An antibody Fv against a GntR family regulator from Streptococcus urinalis

A binder at this site must reconcile several kinds of chemistry. Leucines and a tyrosine lie among charged and amide side chains on helices, while neighbouring loops offer small polar residues and backbone groups. The target is a bacterial regulatory protein of the GntR family from Streptococcus urinalis.

Target sequence: MEERNAITQYEQLALLIAKKIAKGQFKEHEKLNPIPKIGDEYSVSRETARKGLKLLESHGVLDFKHGSGVTVASSANAERFINLYQNIVAFTEIQHKISDSIEEQKSYLGELSSLYSHLIDETNE

Starting antibody Fv: VH: EVQLVESGGGLVQPGGSLRLSCAASGFSISDYAIHWVRQAPGKGLEWVARIDLEEDDTNYADSVKGRFTISADTSKNTAYLQMNSLRAEDTAVYYCARVLGPDTDRALAYWGQGTLVTVSS VL: DIQMTQSPSSLSASVGDRVTITCRASQDILRSLAWYQQKPGKAPKLLIYSASRRASGVPSRFSGSGSGTDFTLTISSLQPEDFATYYCQQNVGDPQTFGQGTKVEIK

Modelled complex:
Amino acid sequence: MEERNAITQYEQLALLIAKKIAKGQFKEHEKLNPIPKIGDEYSVSRETARKGLKLLESHGVLDFKHGSGVTVASSANAERFINLYQNIVAFTEIQHKISDSIEEQKSYLGELSSLYSHLIDETNE
Amino acid sequence: EVQLVESGGGLVQPGGSLRLSCAASGFSISDYAIHWVRQAPGKGLEWVARIDLEEDDTNYADSVKGRFTISADTSKNTAYLQMNSLRAEDTAVYYCARVLGPDTDRALAYWGQGTLVTVSS
Amino acid sequence: DIQMTQSPSSLSASVGDRVTITCRASQDILRSLAWYQQKPGKAPKLLIYSASRRASGVPSRFSGSGSGTDFTLTISSLQPEDFATYYCQQNVGDPQTFGQGTKVEIK
Repeated sequence: MEERNAITQYEQLALLIAKKIAKGQFKEHEKLNPIPKIGDEYSVSRETARKGLKLLESHGVLDFKHGSGVTVASSANAERFINLYQNIVAFTEIQHKISDSIEEQKSYLGELSSLYSHLIDETNE
Repeated sequence: EVQLVESGGGLVQPGGSLRLSCAASGFSISDYAIHWVRQAPGKGLEWVARIDLEEDDTNYADSVKGRFTISADTSKNTAYLQMNSLRAEDTAVYYCARVLGPDTDRALAYWGQGTLVTVSS
Repeated sequence: DIQMTQSPSSLSASVGDRVTITCRASQDILRSLAWYQQKPGKAPKLLIYSASRRASGVPSRFSGSGSGTDFTLTISSLQPEDFATYYCQQNVGDPQTFGQGTKVEIK
């Protein structure tokens, strides 16, 4: 089974943009670059860039305006978005660490069982 | 079993061209991004290009943009790096590599053995 | 472009030592950092992805930590097969830049 990152590329993009907004690199009501340029800037496809910006809109971080592009709606919502997604990542990392630990313990139990079987065989001769 | 095998390296004069091949097996190149990474003799690793067929997306390092073209042939499950206008600083071992997962992490989990390109008069 | 700076460039260590290598990004890369091991004449091998996740088959003595701009690879008890060069790489965006490498040598 292949292991995966906790969040997708468009979620990573959204989180990076939200962090810039929260740090004041984009001010409230400031217009962002067009989607194709954001895609180039963050090295993702136009579709991935659009998904990331739409995710931020759904959280009240950005506003999509008809014919006018995308603007920053709320820095406070950017901070809430960051906290939410950092918690999602942290939760998933703990789950993976627990799963990895269980698999390692299963491996050690297999080794112990094999050694025990060998010892039983030698003592029964 | 996932495998990547590079070929097409060799000696070429400055200004010349080569095409590298990355033959993939154990997975479909339609599903995973393929990267080229190079390493000059005695130097570190340098990212060169990637192709993501699912996203219909390619990109290049500035040092090769306009000179190199990454492409793929899904019927042969093979990626290519067409290298034109080669320069001495392009001398390196070229590796192809596949990302770990289809859309989440771009870490390069599978690597070929590398093919040497030498650009010298 | 995002610059990745590794420290130290080289180190000497004995078998059994705890080894720590750091990597600093010039801007926030979240947890999109990988660590690779490379031995002479061979391709790099993925050790850690997403800053802290061990790749399949990588021994538990290897661990990664960090997020944002500062990252650490730790080898808890160095083994003879661990003498190699280690690279970090950001993969949050293109170009997916590597650190300059850290050579771990026998003391």

All structures and binding effects described here come from computational prediction, not laboratory measurement. Numbering runs sequentially along each chain rather than following an antibody scheme. Binder residues are labelled heavy or light, and all others belong to the target. Each design is built on and compared with the incumbent, the best so far, which is initially the starting Fv.

Design 1. The predicted affinity of the light R53K variant comes out far behind the incumbent's. In CDR-L2, the arginine lies against target H96 and hydrogen-bonds to it. The lysine variant cannot be placed reliably, so its contacts are unknown. Since the charge is conserved, arginine's reach or flat guanidinium group may be what matters.

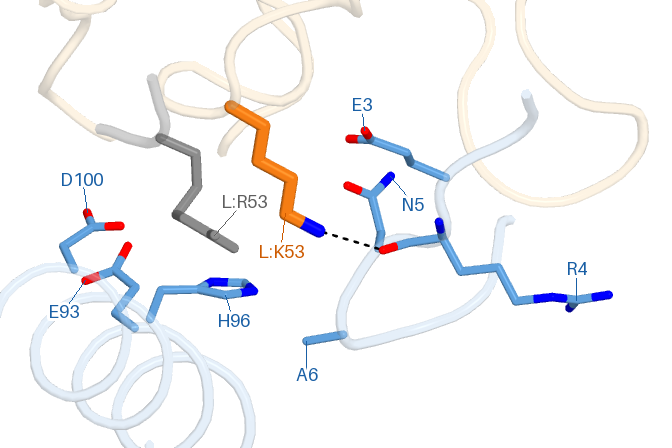
Light R53K near target N5, E93 and H96, with the old side chain gray, the new one orange and target residues blue. Throughout, dashed lines are the polar contacts of just the one model drawn; only those that persist from model to model count as bonds in the text.

Design 2. In the modelled complex, heavy D103N + light L30Q is a strongly affinity-reducing change. The CDR-H3 aspartate only grazes target T8 and Q9, whereas the CDR-L1 leucine nestles among Q12, L15, L16 and K19. No dependable pose emerges for the variant. A polar amide plausibly suits that greasy patch poorly, but the two replacements cannot be judged separately.

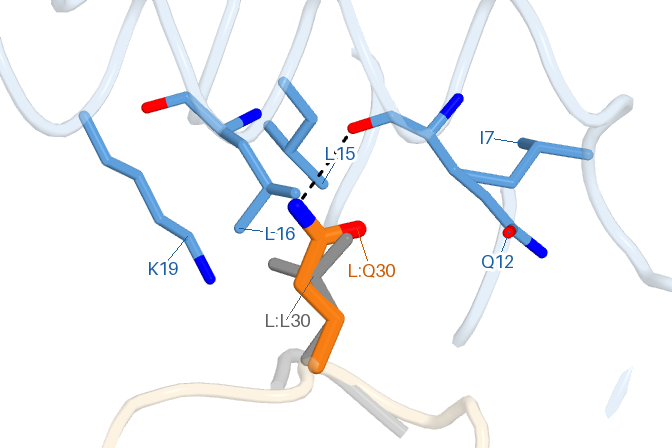
Light L30Q beside target Q12, L15, L16 and K19.

Design 3. By prediction, light V92H may well bind far less tightly than the incumbent. This CDR-L3 valine sits at the edge of contact with target Q12, L16 and Y42. The variant's placement is uncertain, but a wider, more polar ring may be hard to accommodate there.

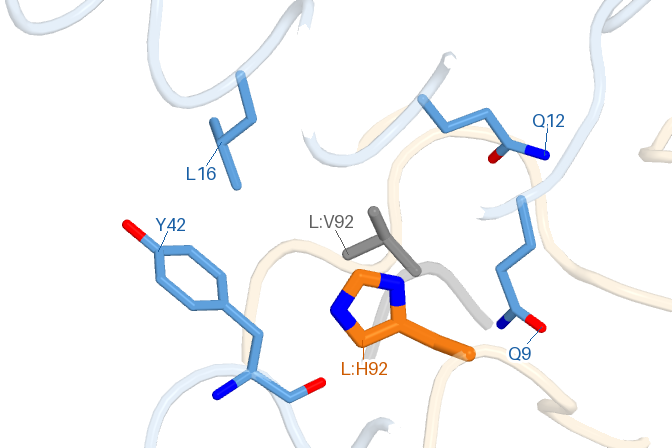
Light V92H with target Q9, Q12, L16 and Y42.

Design 4. Heavy R106Y + light G93S is predicted to reduce affinity sharply. The CDR-H3 arginine rests on target Q9 and hydrogen-bonds to it and to the S43 backbone, while the CDR-L3 glycine skims Y42 and S43. Tyrosine probably cannot reproduce the arginine's bonding, though the variant lacks a trustworthy pose and the serine may share the blame.

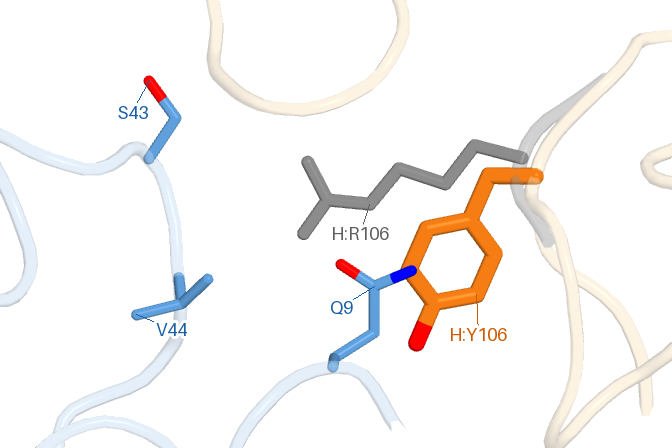
Heavy R106Y, laid onto the earlier design's pose, with target Q9, S43 and V44.

Design 5. The computed affinity of light D28Y falls far behind the incumbent's. The CDR-L1 aspartate forms a salt bridge with target K19, which a neutral tyrosine cannot replace. Loss of that pairing is a reasonable explanation, although the variant settles into no reliable arrangement.

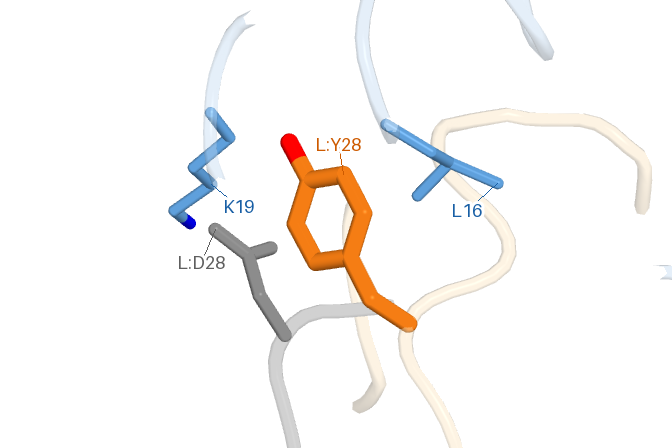
Light D28Y near target L16 and K19.

Design 6. For the modelled complex, heavy D57I is a strongly affinity-enhancing change. The CDR-H2 aspartate hardly reaches target S45, but isoleucine lies against V44. Exchanging a poorly partnered charge for hydrocarbon contact probably explains the gain. Heavy E55 also adds a hydrogen bond to the S45 backbone, while heavy T104 gains contact with I7 and loses its bond to Q12. This design becomes the incumbent.

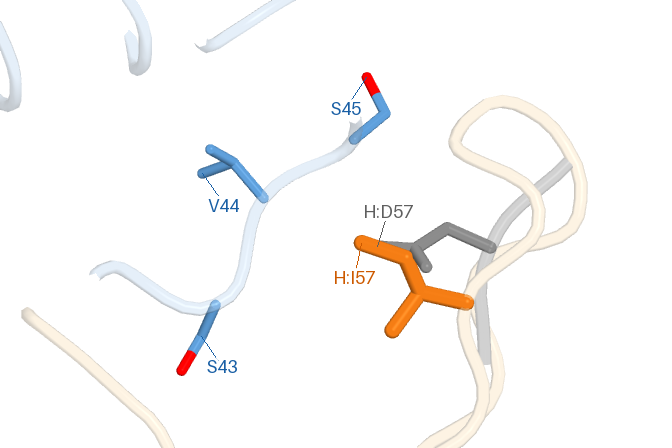
Heavy D57I beside target S43, V44 and S45.

Design 7. Light G93M is expected to bind more tightly than the incumbent. Glycine only brushes target S43, whereas methionine extends onto Y42. A flexible, nonpolar side chain suits an aromatic ring, and the added contact apparently outweighs a lost backbone hydrogen bond between heavy D103 and Q9. The replacement is carried forward.

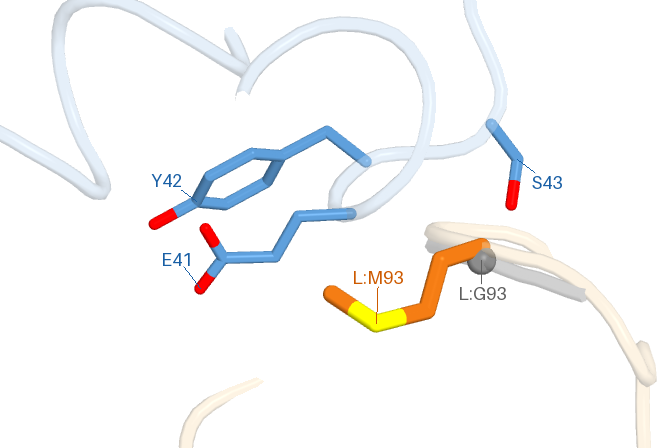
Light G93M with target E41, Y42 and S43.

Design 8. Light R54H is predicted to leave affinity roughly unchanged. The CDR-L2 arginine forms a salt bridge with target D100, while histidine finds no lasting partner. This ion pair seems to contribute little, perhaps because water competes for it. The incumbent stays.

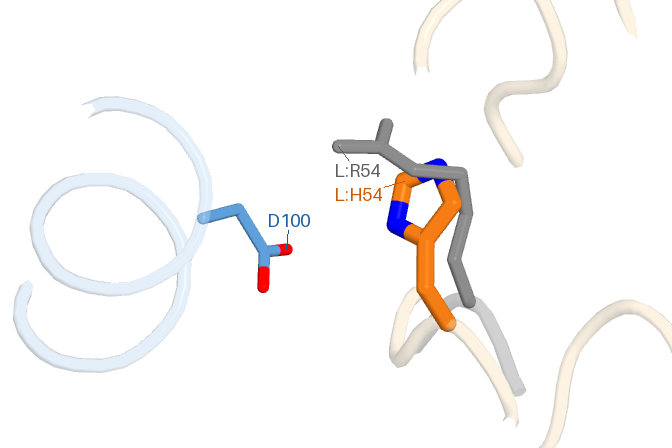
Light R54H and target D100.

Design 9. The modelled affinity of light M93F comes out about even with the incumbent's. Phenylalanine rests against target Y42 just as methionine does, suggesting that nonpolar coverage matters more than a particular shape. Methionine is retained.

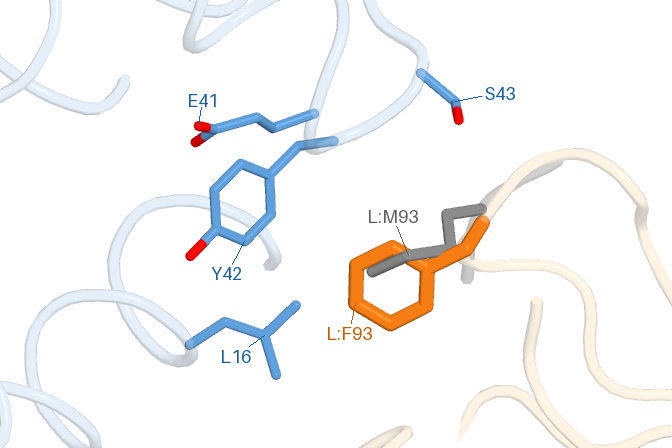
Light M93F among target L16, E41, Y42 and S43.

Design 10. In the computed complex, heavy G101D + light D94N is an affinity-enhancing change. Heavy position 101, in CDR-H3, has no persistent target contact with either residue. In CDR-L3, light D94 touches target S43 and bonds to it through the backbone; asparagine instead hydrogen-bonds to the D40 side chain and backbone, lies against E41 and pairs with its backbone. A neutral amide plausibly approaches these acids more easily than a carboxylate, but neither replacement is tested alone. Both enter the incumbent.

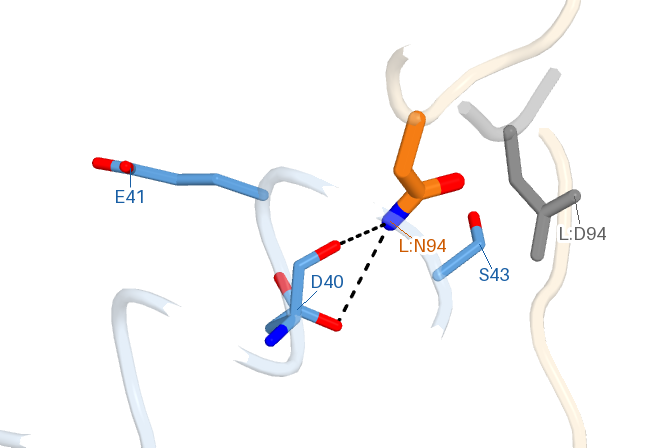
Light D94N beside target D40, E41 and S43.

Design 11. On prediction, light L30P may well bind much less tightly than the incumbent. Leucine spans target Q12, L15, L16 and K19, but proline reaches only L16. Heavy T104 also loses its hydrogen bond to Q12, and light N94 its bonds to D40. Nonpolar character alone seems insufficient: proline covers less surface and may distort the loop.

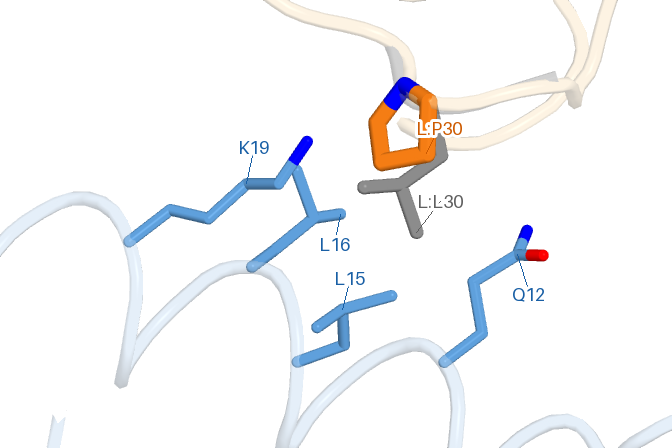
Light L30P with target Q12, L15, L16 and K19.

Design 12. Heavy I57L + light D28I is predicted to reduce affinity greatly. Heavy I57 by now covers target S43, V44 and S45, of which leucine keeps only V44. On the light chain, isoleucine gives up the K19 salt bridge and L16 contact to lean on K23. Either loss could account for the decline.

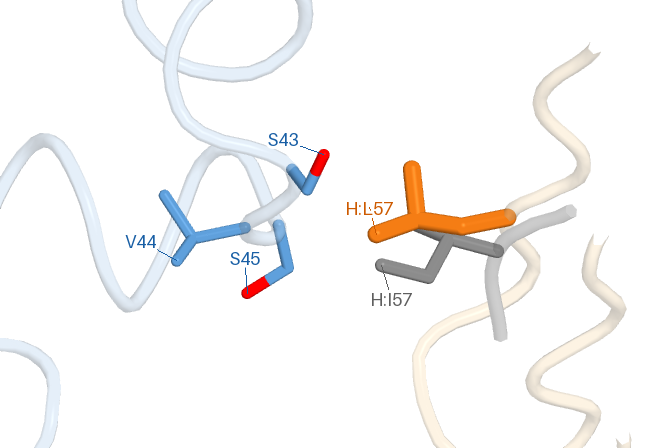
Heavy I57L beside target S43, V44 and S45.

Design 13. The expected affinity of heavy I57M + light D28Q comes out far behind the incumbent's. Methionine maintains contact with target S43, V44 and S45, while glutamine touches K19 without forming a salt bridge. Together with design 5, this points toward the missing charge, although a cost from methionine cannot be excluded.

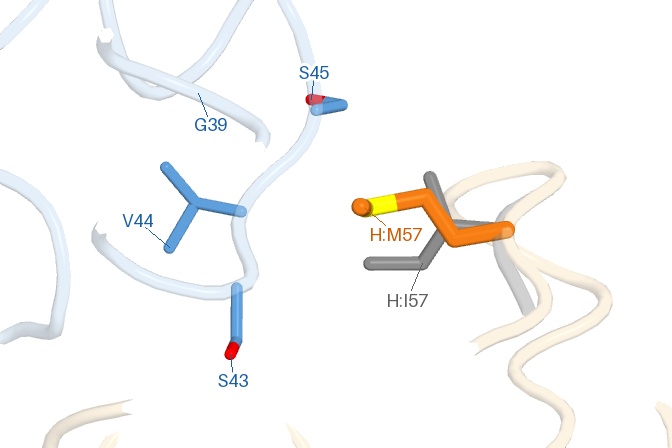
Heavy I57M with target G39, S43, V44 and S45.

Design 14. For the predicted complex, light V92I is an essentially affinity-neutral change. Valine now sits against target L16; isoleucine keeps that contact and also reaches Q12, with no evident benefit. Given the result with histidine, the position appears to prefer a branched aliphatic residue. Valine stays.

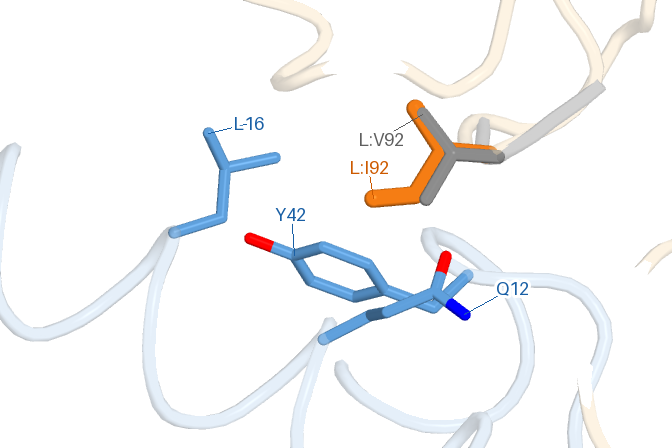
Light V92I near target Q12, L16 and Y42.

Design 15. Heavy R106V is expected to bind less tightly than the incumbent. Arginine hydrogen-bonds to target Q9 and the backbone of Y42 and S43, whereas valine scarcely meets Q9. Tested alone here, the position seems to need a long hydrogen-bond donor that links the helix to the loop.

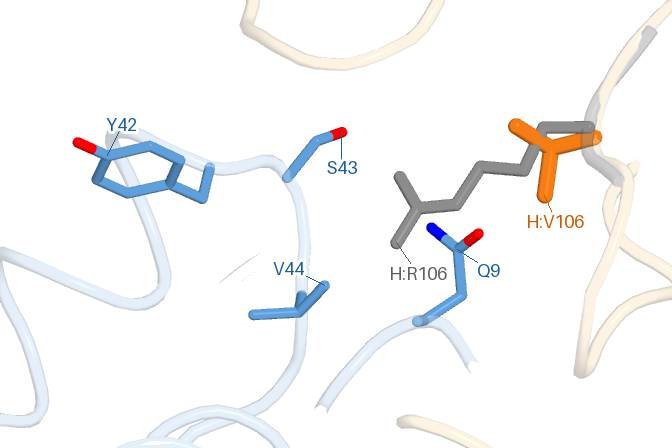
Heavy R106V with target Q9, Y42, S43 and V44.

Design 16. Light R53E is predicted to reduce affinity steeply. In the incumbent, arginine bonds to the target N5 backbone, forms a salt bridge with E93 and lies against H96. Glutamate abandons these for a salt bridge with R4, and light S52 loses its bond to E93. The new ion pair apparently cannot repay those losses. As lysine also fares poorly, both charge and geometry probably count.

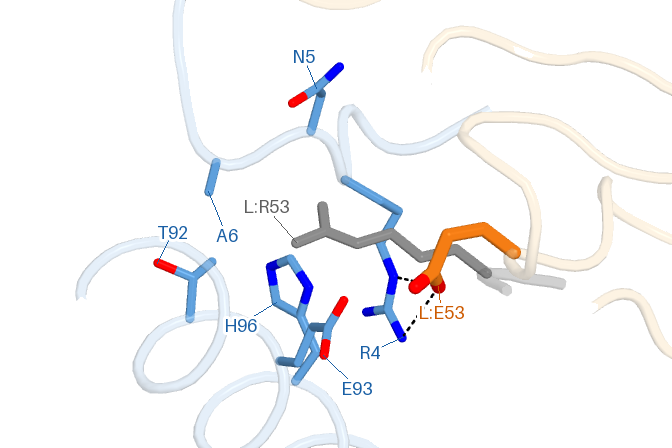
Light R53E among target R4, N5, E93 and H96.

Design 17. The computed affinity of light Y49I comes out behind the incumbent's. This framework tyrosine has only glancing contact with target H96, as isoleucine does with E3, so direct contacts explain little. Light R53, however, loses its bonds to the N5 backbone and E93, suggesting that the ring helps position the arginine.

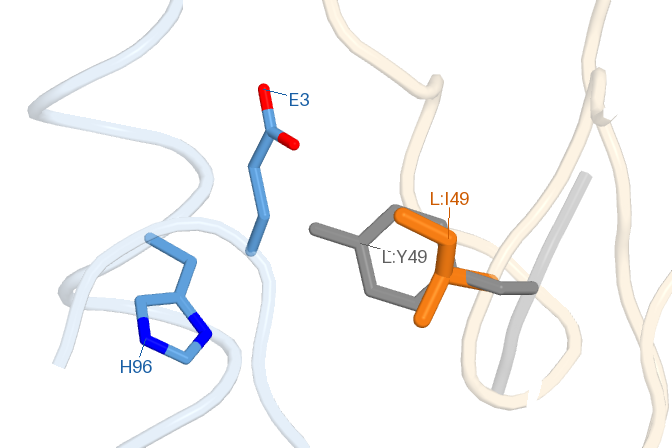
Light Y49I with target E3 and H96.

The best overall is design 10, which carries heavy D57I + G101D and light G93M + D94N. Its interface is modelled with confidence, and its predicted binding is far stronger than that of the starting Fv.

Final Fv: VH: EVQLVESGGGLVQPGGSLRLSCAASGFSISDYAIHWVRQAPGKGLEWVARIDLEEDITNYADSVKGRFTISADTSKNTAYLQMNSLRAEDTAVYYCARVLDPDTDRALAYWGQGTLVTVSS VL: DIQMTQSPSSLSASVGDRVTITCRASQDILRSLAWYQQKPGKAPKLLIYSASRRASGVPSRFSGSGSGTDFTLTISSLQPEDFATYYCQQNVMNPQTFGQGTKVEIK

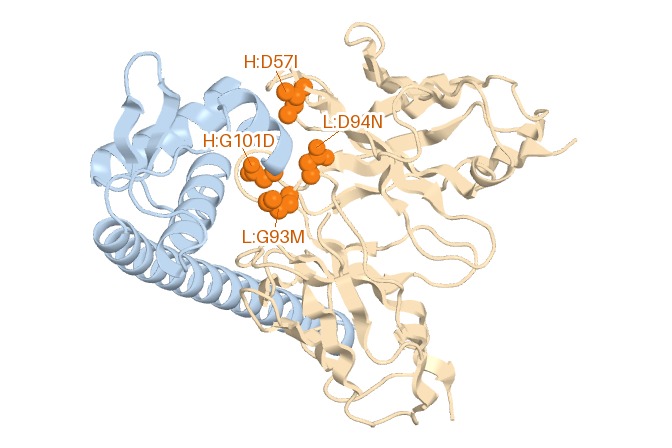
The final complex, with the target pale blue, the binder pale orange and side chains that differ from the start as orange spheres.

The predictions favor nonpolar side chains on this target's hydrophobic patches: isoleucine at heavy 57 against V44, methionine or phenylalanine at light 93 against Y42, leucine at light 30 across L15 and L16, and valine or isoleucine at light 92 beside L16. Around these, they favor specific polar partners: aspartate at light 28 for K19, arginine at light 53 for E93 and H96, and arginine at heavy 106 for Q9 and the Y42 and S43 backbone. Asparagine at light 94 appears to suit D40 and E41, though that evidence is shared with heavy G101D.

The salt bridge from light 54 to D100 appears dispensable. The changes to avoid, on these predictions, are removing the charge at light 28, substituting either key arginine (even with lysine at light 53), placing proline at light 30 or histidine at light 92, and exchanging the ring of light Y49 for isoleucine.